# Side-chain requirements at an antibody interface with dUTP diphosphatase

A surface that mixes exposed hydrophobic groups with hydroxyls and charges poses a chemical problem: a binder must cover the former while replacing the water around the latter. Such a site, formed by strands and loops of dUTP diphosphatase, was the target of an antibody Fv. All structures and binding outcomes described here were computationally predicted, not measured.

Target sequence: MQLHEEAQLPKEATAGSVGLDLSSISSVEVLPNRIVPTAYMVHTGIALEIPKGYHGKVFLRSSTGAKTKLRLANGTGIIDSDYRGELLLLVENIGQYSEYISKGQRIAQLILEKNEAFKISVVNKLSDTERGTAGIGSTGN

Starting Fv: VH: EVQLVESGGGLVQPGKSLKLSCEASGFTLSDYFMHWVRQAPGRGLESVAYIDSSGSDTKYADAVKGRFTVSRDNAKNLLFLQMNILKSEDTAMYYCARLDHGKLYWGQGTMVTVSS VL: DIQMTQSPSSLPASLGDRVTINCQASQDLSYYLNWYQQKPGKAPKLLIYYVNQLEDGVPSRFSGSGSGRDSSFTISSLESEDIGSYYCQQSKNHLRTFGPGTKLEIK

Structure prediction before any mutation:
């Protein structure tokens, strides 16, 4: 649903891509976090009805991450199927200087994923595997 | 080397039109928001117009709304200011300016004189 | 448009003086305020950005401060090369607006 006359409807970034581009409806200057320590809310001017059994994921476009110091403040946005509001992009600037978003600029993309049901069991000991505790996860960094 | 070179100024009669150009070199114009700023002789700085990097968003000072139009040709690294219905009050040095890191970086300017 | 004022409009001062120029805006600017220096016949030169950040290559005798609608610019010890006009400039709106300027002169 287009909420603003200048909103751009989502479309595929490239042929064969799974993501749909999300664009800003306005031009903005995003100050560095060191100056303004709160995220900037970028308006897309669109709202979606996501089918039951699915959810949306919002990622920063790789070109935005590579060419700018802009990041999504929440990392990955999760859009539940009952959300009817405007899709908002929470951006922050991790650089030393301003970053700029032009009106109509594509900065993020949306992917739909199917929900998976699961049950959680509380145990005292985890089963053994060949990998064991080896890996980057809880032992990394 | 980063350069902004304004051109197209000159002497013009009131009510006439003039088109200013700004040629960018040493950087990709399409990456930047751009501004036109003017300064009448012996006077302070006055913003004239703003245009975003794609050309899809523009703003104008009240004194020039409806008479001036800012535009850009990113493929040719050119910025323009179309000035219609010129008045003596429009007499000024006109600068194009690149917005970079929250700062304006200025060209050398082109002089516009509106006189009968 | 955000209206900007400056005081004083003209400031005669002696070498070595501490000089302060004030700037007021018609609305809250947060950190969106810059200070420029202009010498006769030259393009303006940025001195201070984001209220209080010193541009690279600008001497440390220059400083800025402010909150809300009110900002100030200070030269801690005036030198002869500091003569010229000084402008505050809001950067909150896309259309940037300037204060009317302060002419700094040796008396």
């Amino acid at each position: 649903m287009q909420l603003h006359e200048e909103a751009q409807l989502p479309k595929e970034a490239t042929a064969g891509s799974v993501g749909l581009d999300l664009s800003s409806i306005s031009s903005v200057e995003v100050l560095p976090n060191r100056i303004v320590p709160t995220a900037y809310m970028v308006h897309t001017g669109i709202a979606l009805e996501i089918p039951k059994g699915y959810h949306g994921k919002v990622f920063l476009r790789s070109s935005t991450g590579a060419k700018t110091k802009l990041r999504l403040a929440n990392g990955t946005g999760i859009i539940d199927s009952d959300y009817r509001g405007e899709l908002l992009l929470l951006v922050e600037n991790i650089g030393q200087y301003s970053e700029y978003i032009s009106k109509g600029q594509r900065i993020a993309q949306l992917i739909l994923e199917k929900n998976e049901a699961f049950k959680i069991s509380v145990v005292n000991k985890l089963s053994d595997t060949e990998r064991g505790t080896a890996g980057i996860g809880s032992t990394g960094n | 080397e980063v350069q902004l070179v304004e051109s197209g100024g000159g002497l013009v009669q009131p009510g006439k039109s003039l088109k200013l150009s700004c040629e960018a070199s040493g950087f990709t114009l399409s990456d930047y928001f751009m501004h036109w700023v003017r300064q009448a002789p012996g006077r302070g700085l006055e913003s004239v117009a703003y245009i975003d990097s794609s050309g899809s968003d523009t703003k104008y000072a009240d004194a020039v709304k409806g008479r001036f139009t800012v535009s850009r040709d990113n493929a040719k690294n050119l910025l323009f200011l179309q000035m219609n219905i010129l008045k003596s009050e429009d007499t000024a040095m006109y600068y194009c300016a690149r917005l970079d890191h929250g700062k304006l970086y200025w060209g050398q300017g082109t002089m516009v004189t509106v006189s009968s | 448009d955000i209206q900007m004022t400056q005081s004083p409009s003209s400031l005669p001062a002696s070498l070595g003086d501490r000089v302060t120029i004030n700037c007021q805006a018609s609305q809250d600017l947060s950190y969106y305020l810059n200070w420029y220096q202009q010498k006769p016949g030259k393009a303006p030169k940025l001195l201070i950005y984001y209220v209080n950040q010193l541009e690279d290559g600008v001497p440390s005798r220059f400083s800025g401060s402010g909150s809300g609608r009110d900002s100030s610019f200070t030269i801690s010890s005036l030198e002869s090369e500091d003569i010229g006009s000084y402008y505050c400039q809001q950067s909150k709106n896309h259309l940037r607006t300037f204060g009317p300027g302060t002419k700094l002169e040796i008396k």

Numbering is sequential along each chain, and binder residues are marked heavy or light. Each design was compared with its parent sequence, the best obtained up to that point.

## The heavy-chain loops and central polar contacts

Heavy F33S with light R96T amounted to a large loss for predicted binding. In the parent sequence, the CDR-H1 phenylalanine lay against target S27, Y100 and S102, and the CDR-L3 arginine formed a salt bridge with target E29. No reliable complex emerged, and removal of the ring, the charge or both could have been responsible.

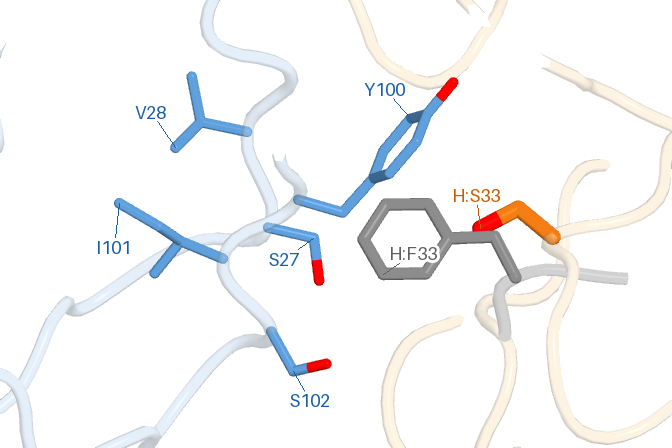
Heavy F33S is shown near target S27, Y100 and S102, with the old side chain gray, the new one orange and target residues blue. The close-ups each come from a single predicted structure, whose polar contacts are dashed; some don't hold up in repeat predictions, and the text doesn't count them.

Predicted affinity following heavy D57S turned out far lower. The CDR-H2 aspartate had rested against target S27 and K103, whereas the serine design could not be placed with confidence. A negative charge near the lysine may have mattered.

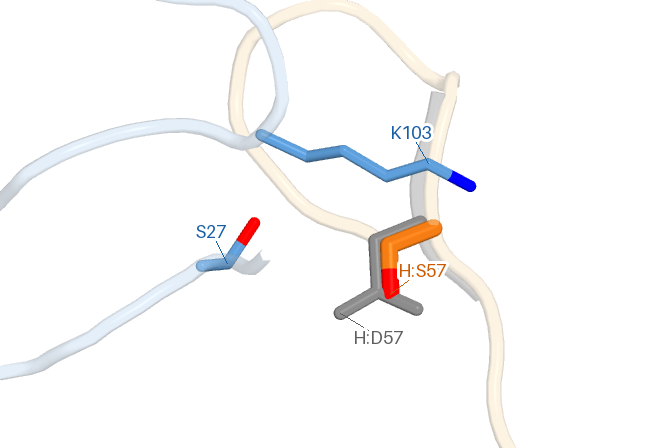
Heavy D57S is shown with target S27 and K103.

The design bearing heavy D100R was predicted to bind about as well as the parent sequence, which was retained. Both side chains only grazed target Y100, which probably explained why this CDR-H3 position tolerated charge reversal.

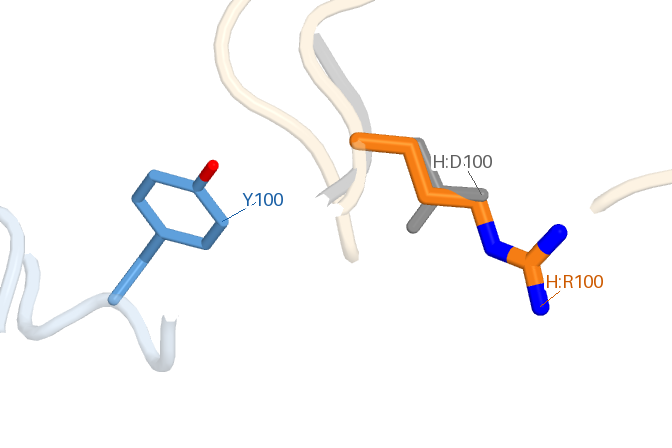
Heavy D100R is shown beside target Y100.

Introducing heavy F33I and heavy L99V gave much looser predicted binding. The original phenylalanine and the CDR-H3 leucine had both contacted target Y100. Their smaller, β-branched replacements yielded no dependable pose, suggesting that hydrophobicity without the same reach and shape was insufficient.

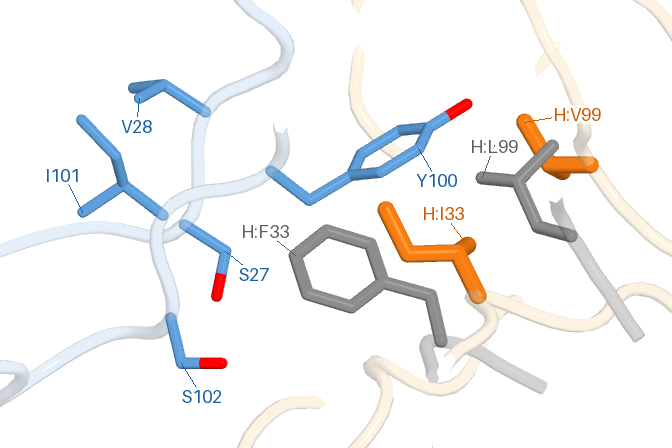
Heavy F33I and L99V are shown with target S27, Y100 and S102.

After heavy F33Q, the modelled binder held the target far more loosely than the parent sequence did. No credible binding mode was found. This substitution isolated heavy position 33 and suggested that a flexible amide could not replace the flat ring against target S27, Y100 and S102.

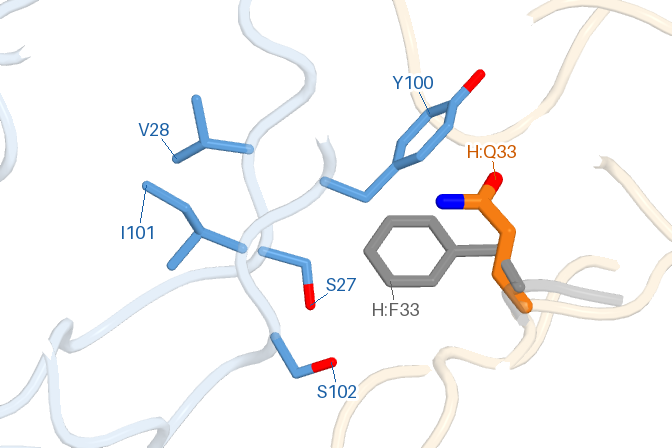
Heavy F33Q is shown near target S27, Y100 and S102.

## CDR-H2 and the light-chain loops

Heavy D52G with light Y32I was judged a large loss for computed binding. The CDR-H2 aspartate had hydrogen-bonded to target S27 and the backbone of target K103, while the CDR-L1 tyrosine covered target L31. The new complex was too uncertain to interpret, and the two effects could not be separated.

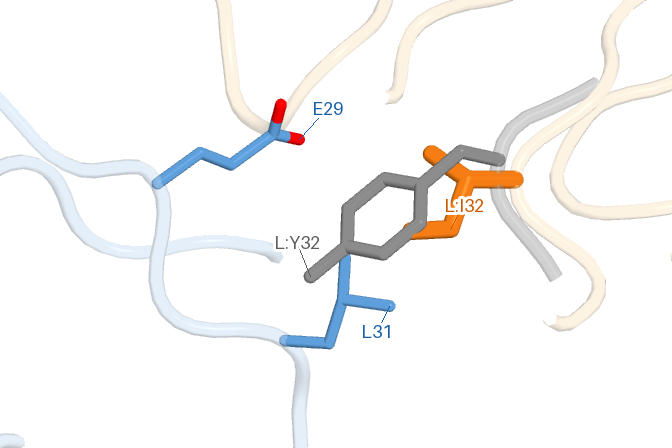
Light Y32I, laid onto the parent pose, is shown with target E29 and L31.

Computed affinity following heavy S53F and light Y32G proved higher, and this design became the parent sequence. In CDR-H2, the serine had hydrogen-bonded to target S102; the phenylalanine bonded to it through the backbone and packed against target Y100 and S102. Light G32 gave up the contact with target L31 and made no stable replacement. The added heavy-chain packing plausibly outweighed that loss, although neither substitution was tested alone.

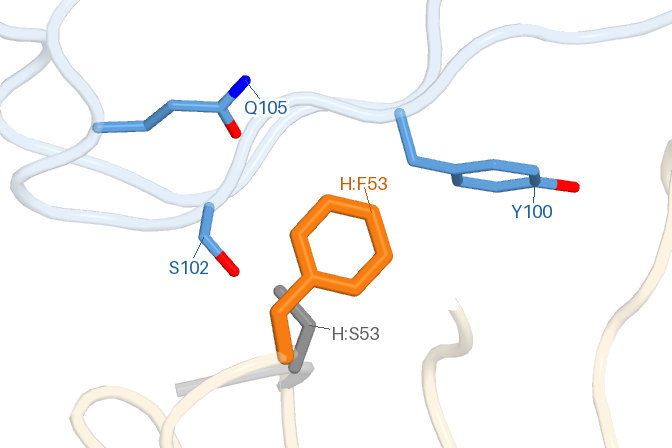
Heavy S53F is shown with target Y100, S102 and Q105.

The design bearing heavy F53L and heavy S56M was expected to bind far worse than its parent sequence. Leucine still touched target S102 but lost the backbone hydrogen bond and the packing against target Y100. Methionine only brushed target K103, to which the serine had hydrogen-bonded, and heavy D57 no longer rested on target S27. CDR-H2 thus appeared to loosen along its length.

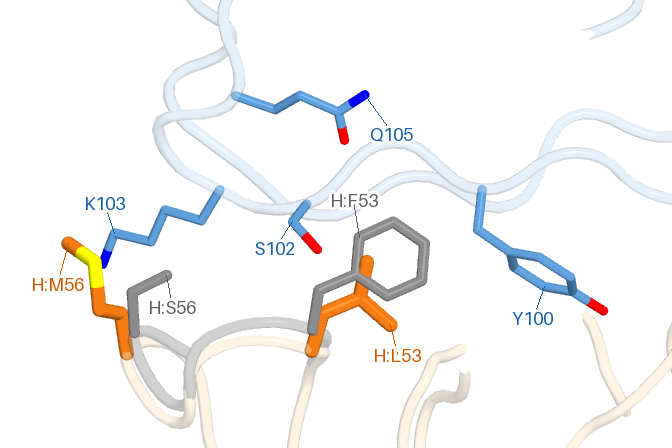
Heavy F53L and S56M are shown with target Y100, S102 and K103.

Introducing light G32Y and light H94N produced tighter predicted binding, and both were carried forward. Unlike glycine, the restored tyrosine lay against target E29 and L31 and hydrogen-bonded to the backbone of the former. In CDR-L3, asparagine kept the histidine's hydrogen bond to the target S27 backbone but not its contact with target V28. Heavy D57 gained a salt bridge to target K103, while heavy D52, F53 and S56 lost hydrogen bonds. The benefit could not be assigned to either substitution alone.

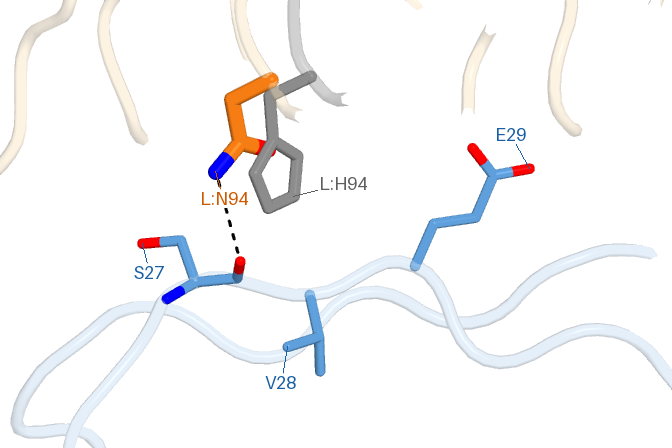
Light H94N is shown with target S27, V28 and E29.

## CDR-H3 and the acidic side of CDR-H2

After heavy H101L and light Y32I, the binder was predicted to hold on far more loosely than the parent sequence. The pose shifted: heavy L101 made a backbone hydrogen bond to target E29 in place of the histidine's packing on target Y97, and light I32 met target V36 and Y40 instead of E29 and L31. Heavy D57 lost its salt bridge. Either original ring may have helped to orient the Fv.

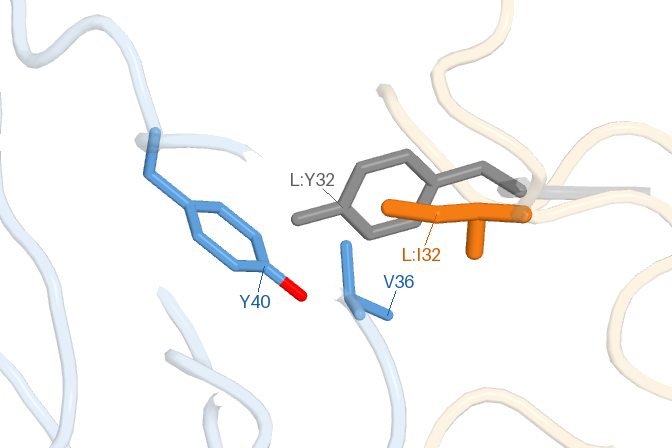
Light Y32I is shown with target V36 and Y40, the parent binder laid onto the new pose.

Heavy D57E appeared neutral for predicted binding and was not adopted. Like aspartate, glutamate contacted target S27 and K103, although it hydrogen-bonded to the serine's backbone and formed no salt bridge. Heavy D52 regained its hydrogen bond to target S27, perhaps compensating.

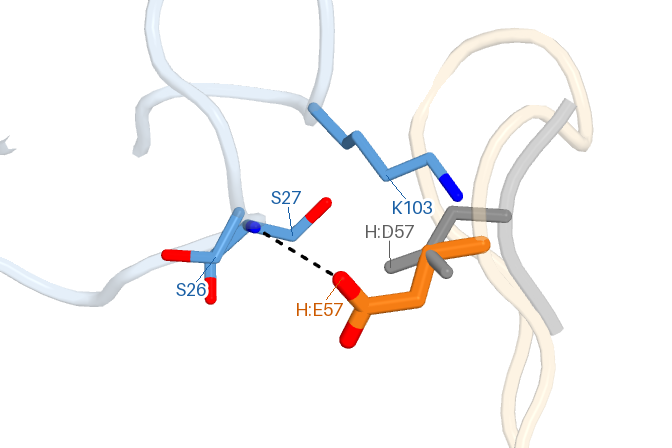
Heavy D57E is shown with target S26, S27 and K103.

Modelled affinity following heavy L99Y came out lower. Leucine had packed against target Y100, whereas tyrosine contacted and hydrogen-bonded to target E29 in a shifted pose. Heavy Y50 and D57 lost their hydrogen bonds to target S27, and the salt bridge to target K103 disappeared. Accommodating the larger ring apparently cost more than its new contacts returned.

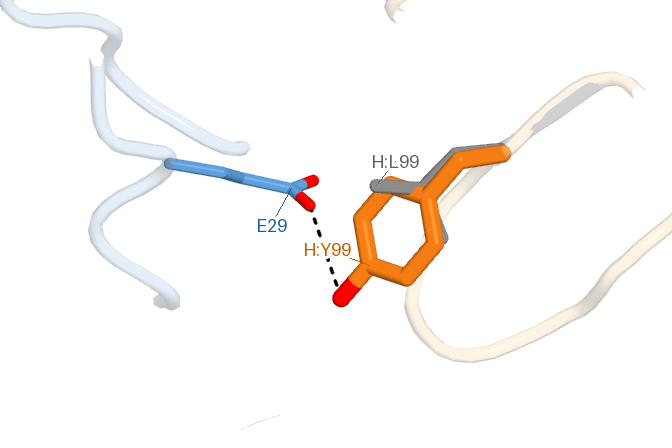
Heavy L99Y is shown with target E29, the parent binder laid onto the new pose.

The design bearing heavy K103L was predicted to bind better than the parent sequence and replaced it. This CDR-H3 lysine had scarcely reached target Y97, and leucine made no persistent target contact. A backbone hydrogen bond to target Y100 passed from heavy G102 to heavy D100. Direct contacts did not explain the gain; an adjustment of the loop was one possibility.

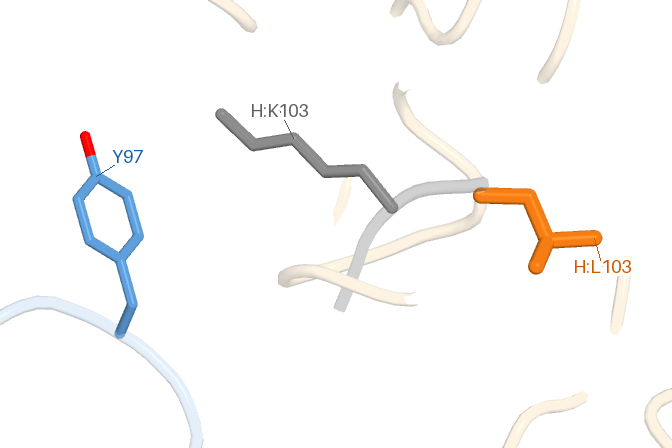
Heavy K103L is shown near target Y97.

## Contacts around the target's loops

Introducing heavy D57A and light Y49G led to much looser computed binding. The aspartate had hydrogen-bonded to target S27 and paired with target K103, and the framework tyrosine had leaned on target Y97. Neither small replacement offered equivalent chemistry, and no trustworthy pose was obtained.

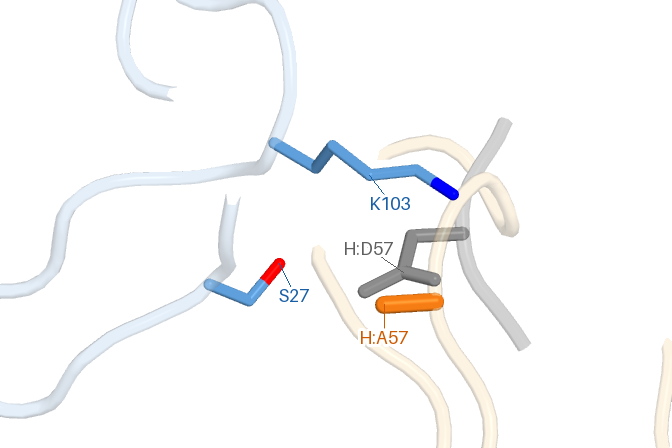
Heavy D57A is shown with target S27 and K103.

After light S30N, the modelled binder held on about as tightly as the parent sequence, which was kept. Serine skimmed target V36, and asparagine skimmed target L31 and V36, consistent with a peripheral role for this CDR-L1 position.

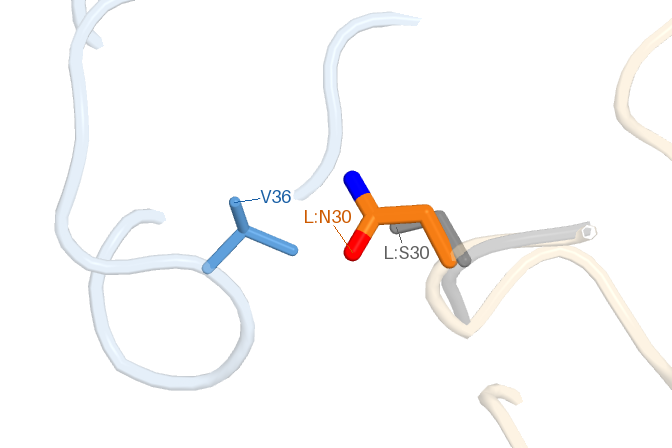
Light S30N is shown beside target V36.

Heavy H101F with light Y32I represented a large loss for predicted binding. Phenylalanine contacted target P32 rather than Y97 and made a backbone hydrogen bond to target E29. Isoleucine touched target L31 and V36 but lacked the tyrosine's hydrogen bond. Every design containing light Y32I fared far worse, although each also carried another substitution.

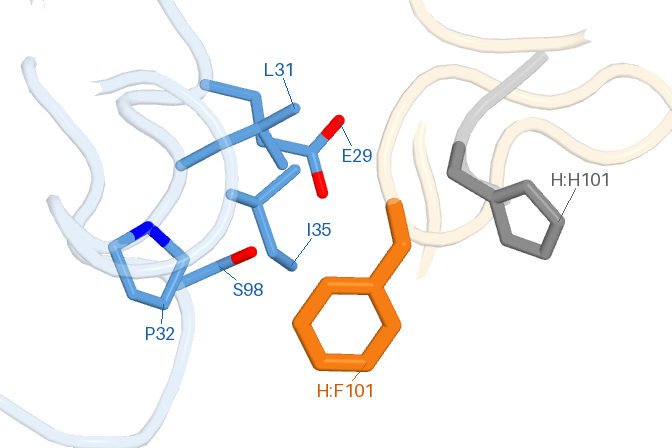
Heavy H101F is shown with target E29, P32 and S98, the parent binder laid onto the new pose.

## The interface as a whole

The best design combined heavy S53F, heavy K103L and light H94N, with light Y32 restored. It had a confidently modelled interface and was predicted to bind far better than the starting Fv.

Final Fv: VH: EVQLVESGGGLVQPGKSLKLSCEASGFTLSDYFMHWVRQAPGRGLESVAYIDFSGSDTKYADAVKGRFTVSRDNAKNLLFLQMNILKSEDTAMYYCARLDHGLLYWGQGTMVTVSS VL: DIQMTQSPSSLPASLGDRVTINCQASQDLSYYLNWYQQKPGKAPKLLIYYVNQLEDGVPSRFSGSGSGRDSSFTISSLESEDIGSYYCQQSKNNLRTFGPGTKLEIK

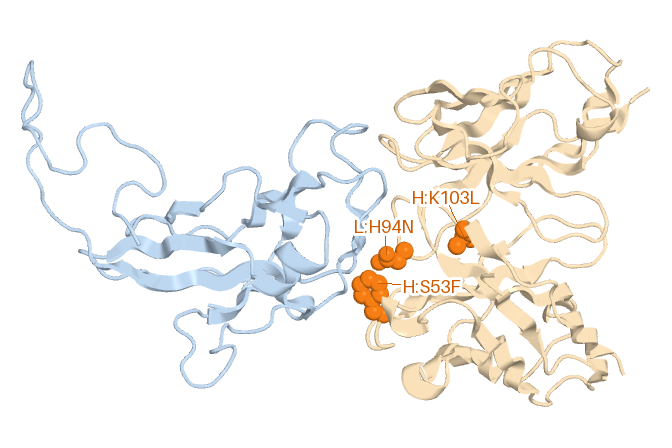
The final complex is shown with the target pale blue, the binder pale orange and side chains differing from the start as orange spheres.

The predictions favored hydrophobic packing around target Y100, with aromatic rings at heavy positions 33 and 53 and leucine at heavy 99. Beside target S27 and K103, they favored an acidic residue at heavy 57. The preferred model also paired heavy D52 with target S102, light N94 with target S27 and light R96 with target E29. Light Y31, Y32 and Y50 covered the hydrophobic stretch of target L31, P32, I35 and V36, while heavy H101 and light Y49 met target Y97, although these contributions were not tested individually.

At the margins, leucine was favored over lysine at heavy 103, and heavy 100 and light 30 tolerated the substitutions tried. The predictions argued against removing the ring at heavy 33, placing a small neutral residue at heavy 57 or enlarging heavy 99 to tyrosine, and, less conclusively, against isoleucine at light 32.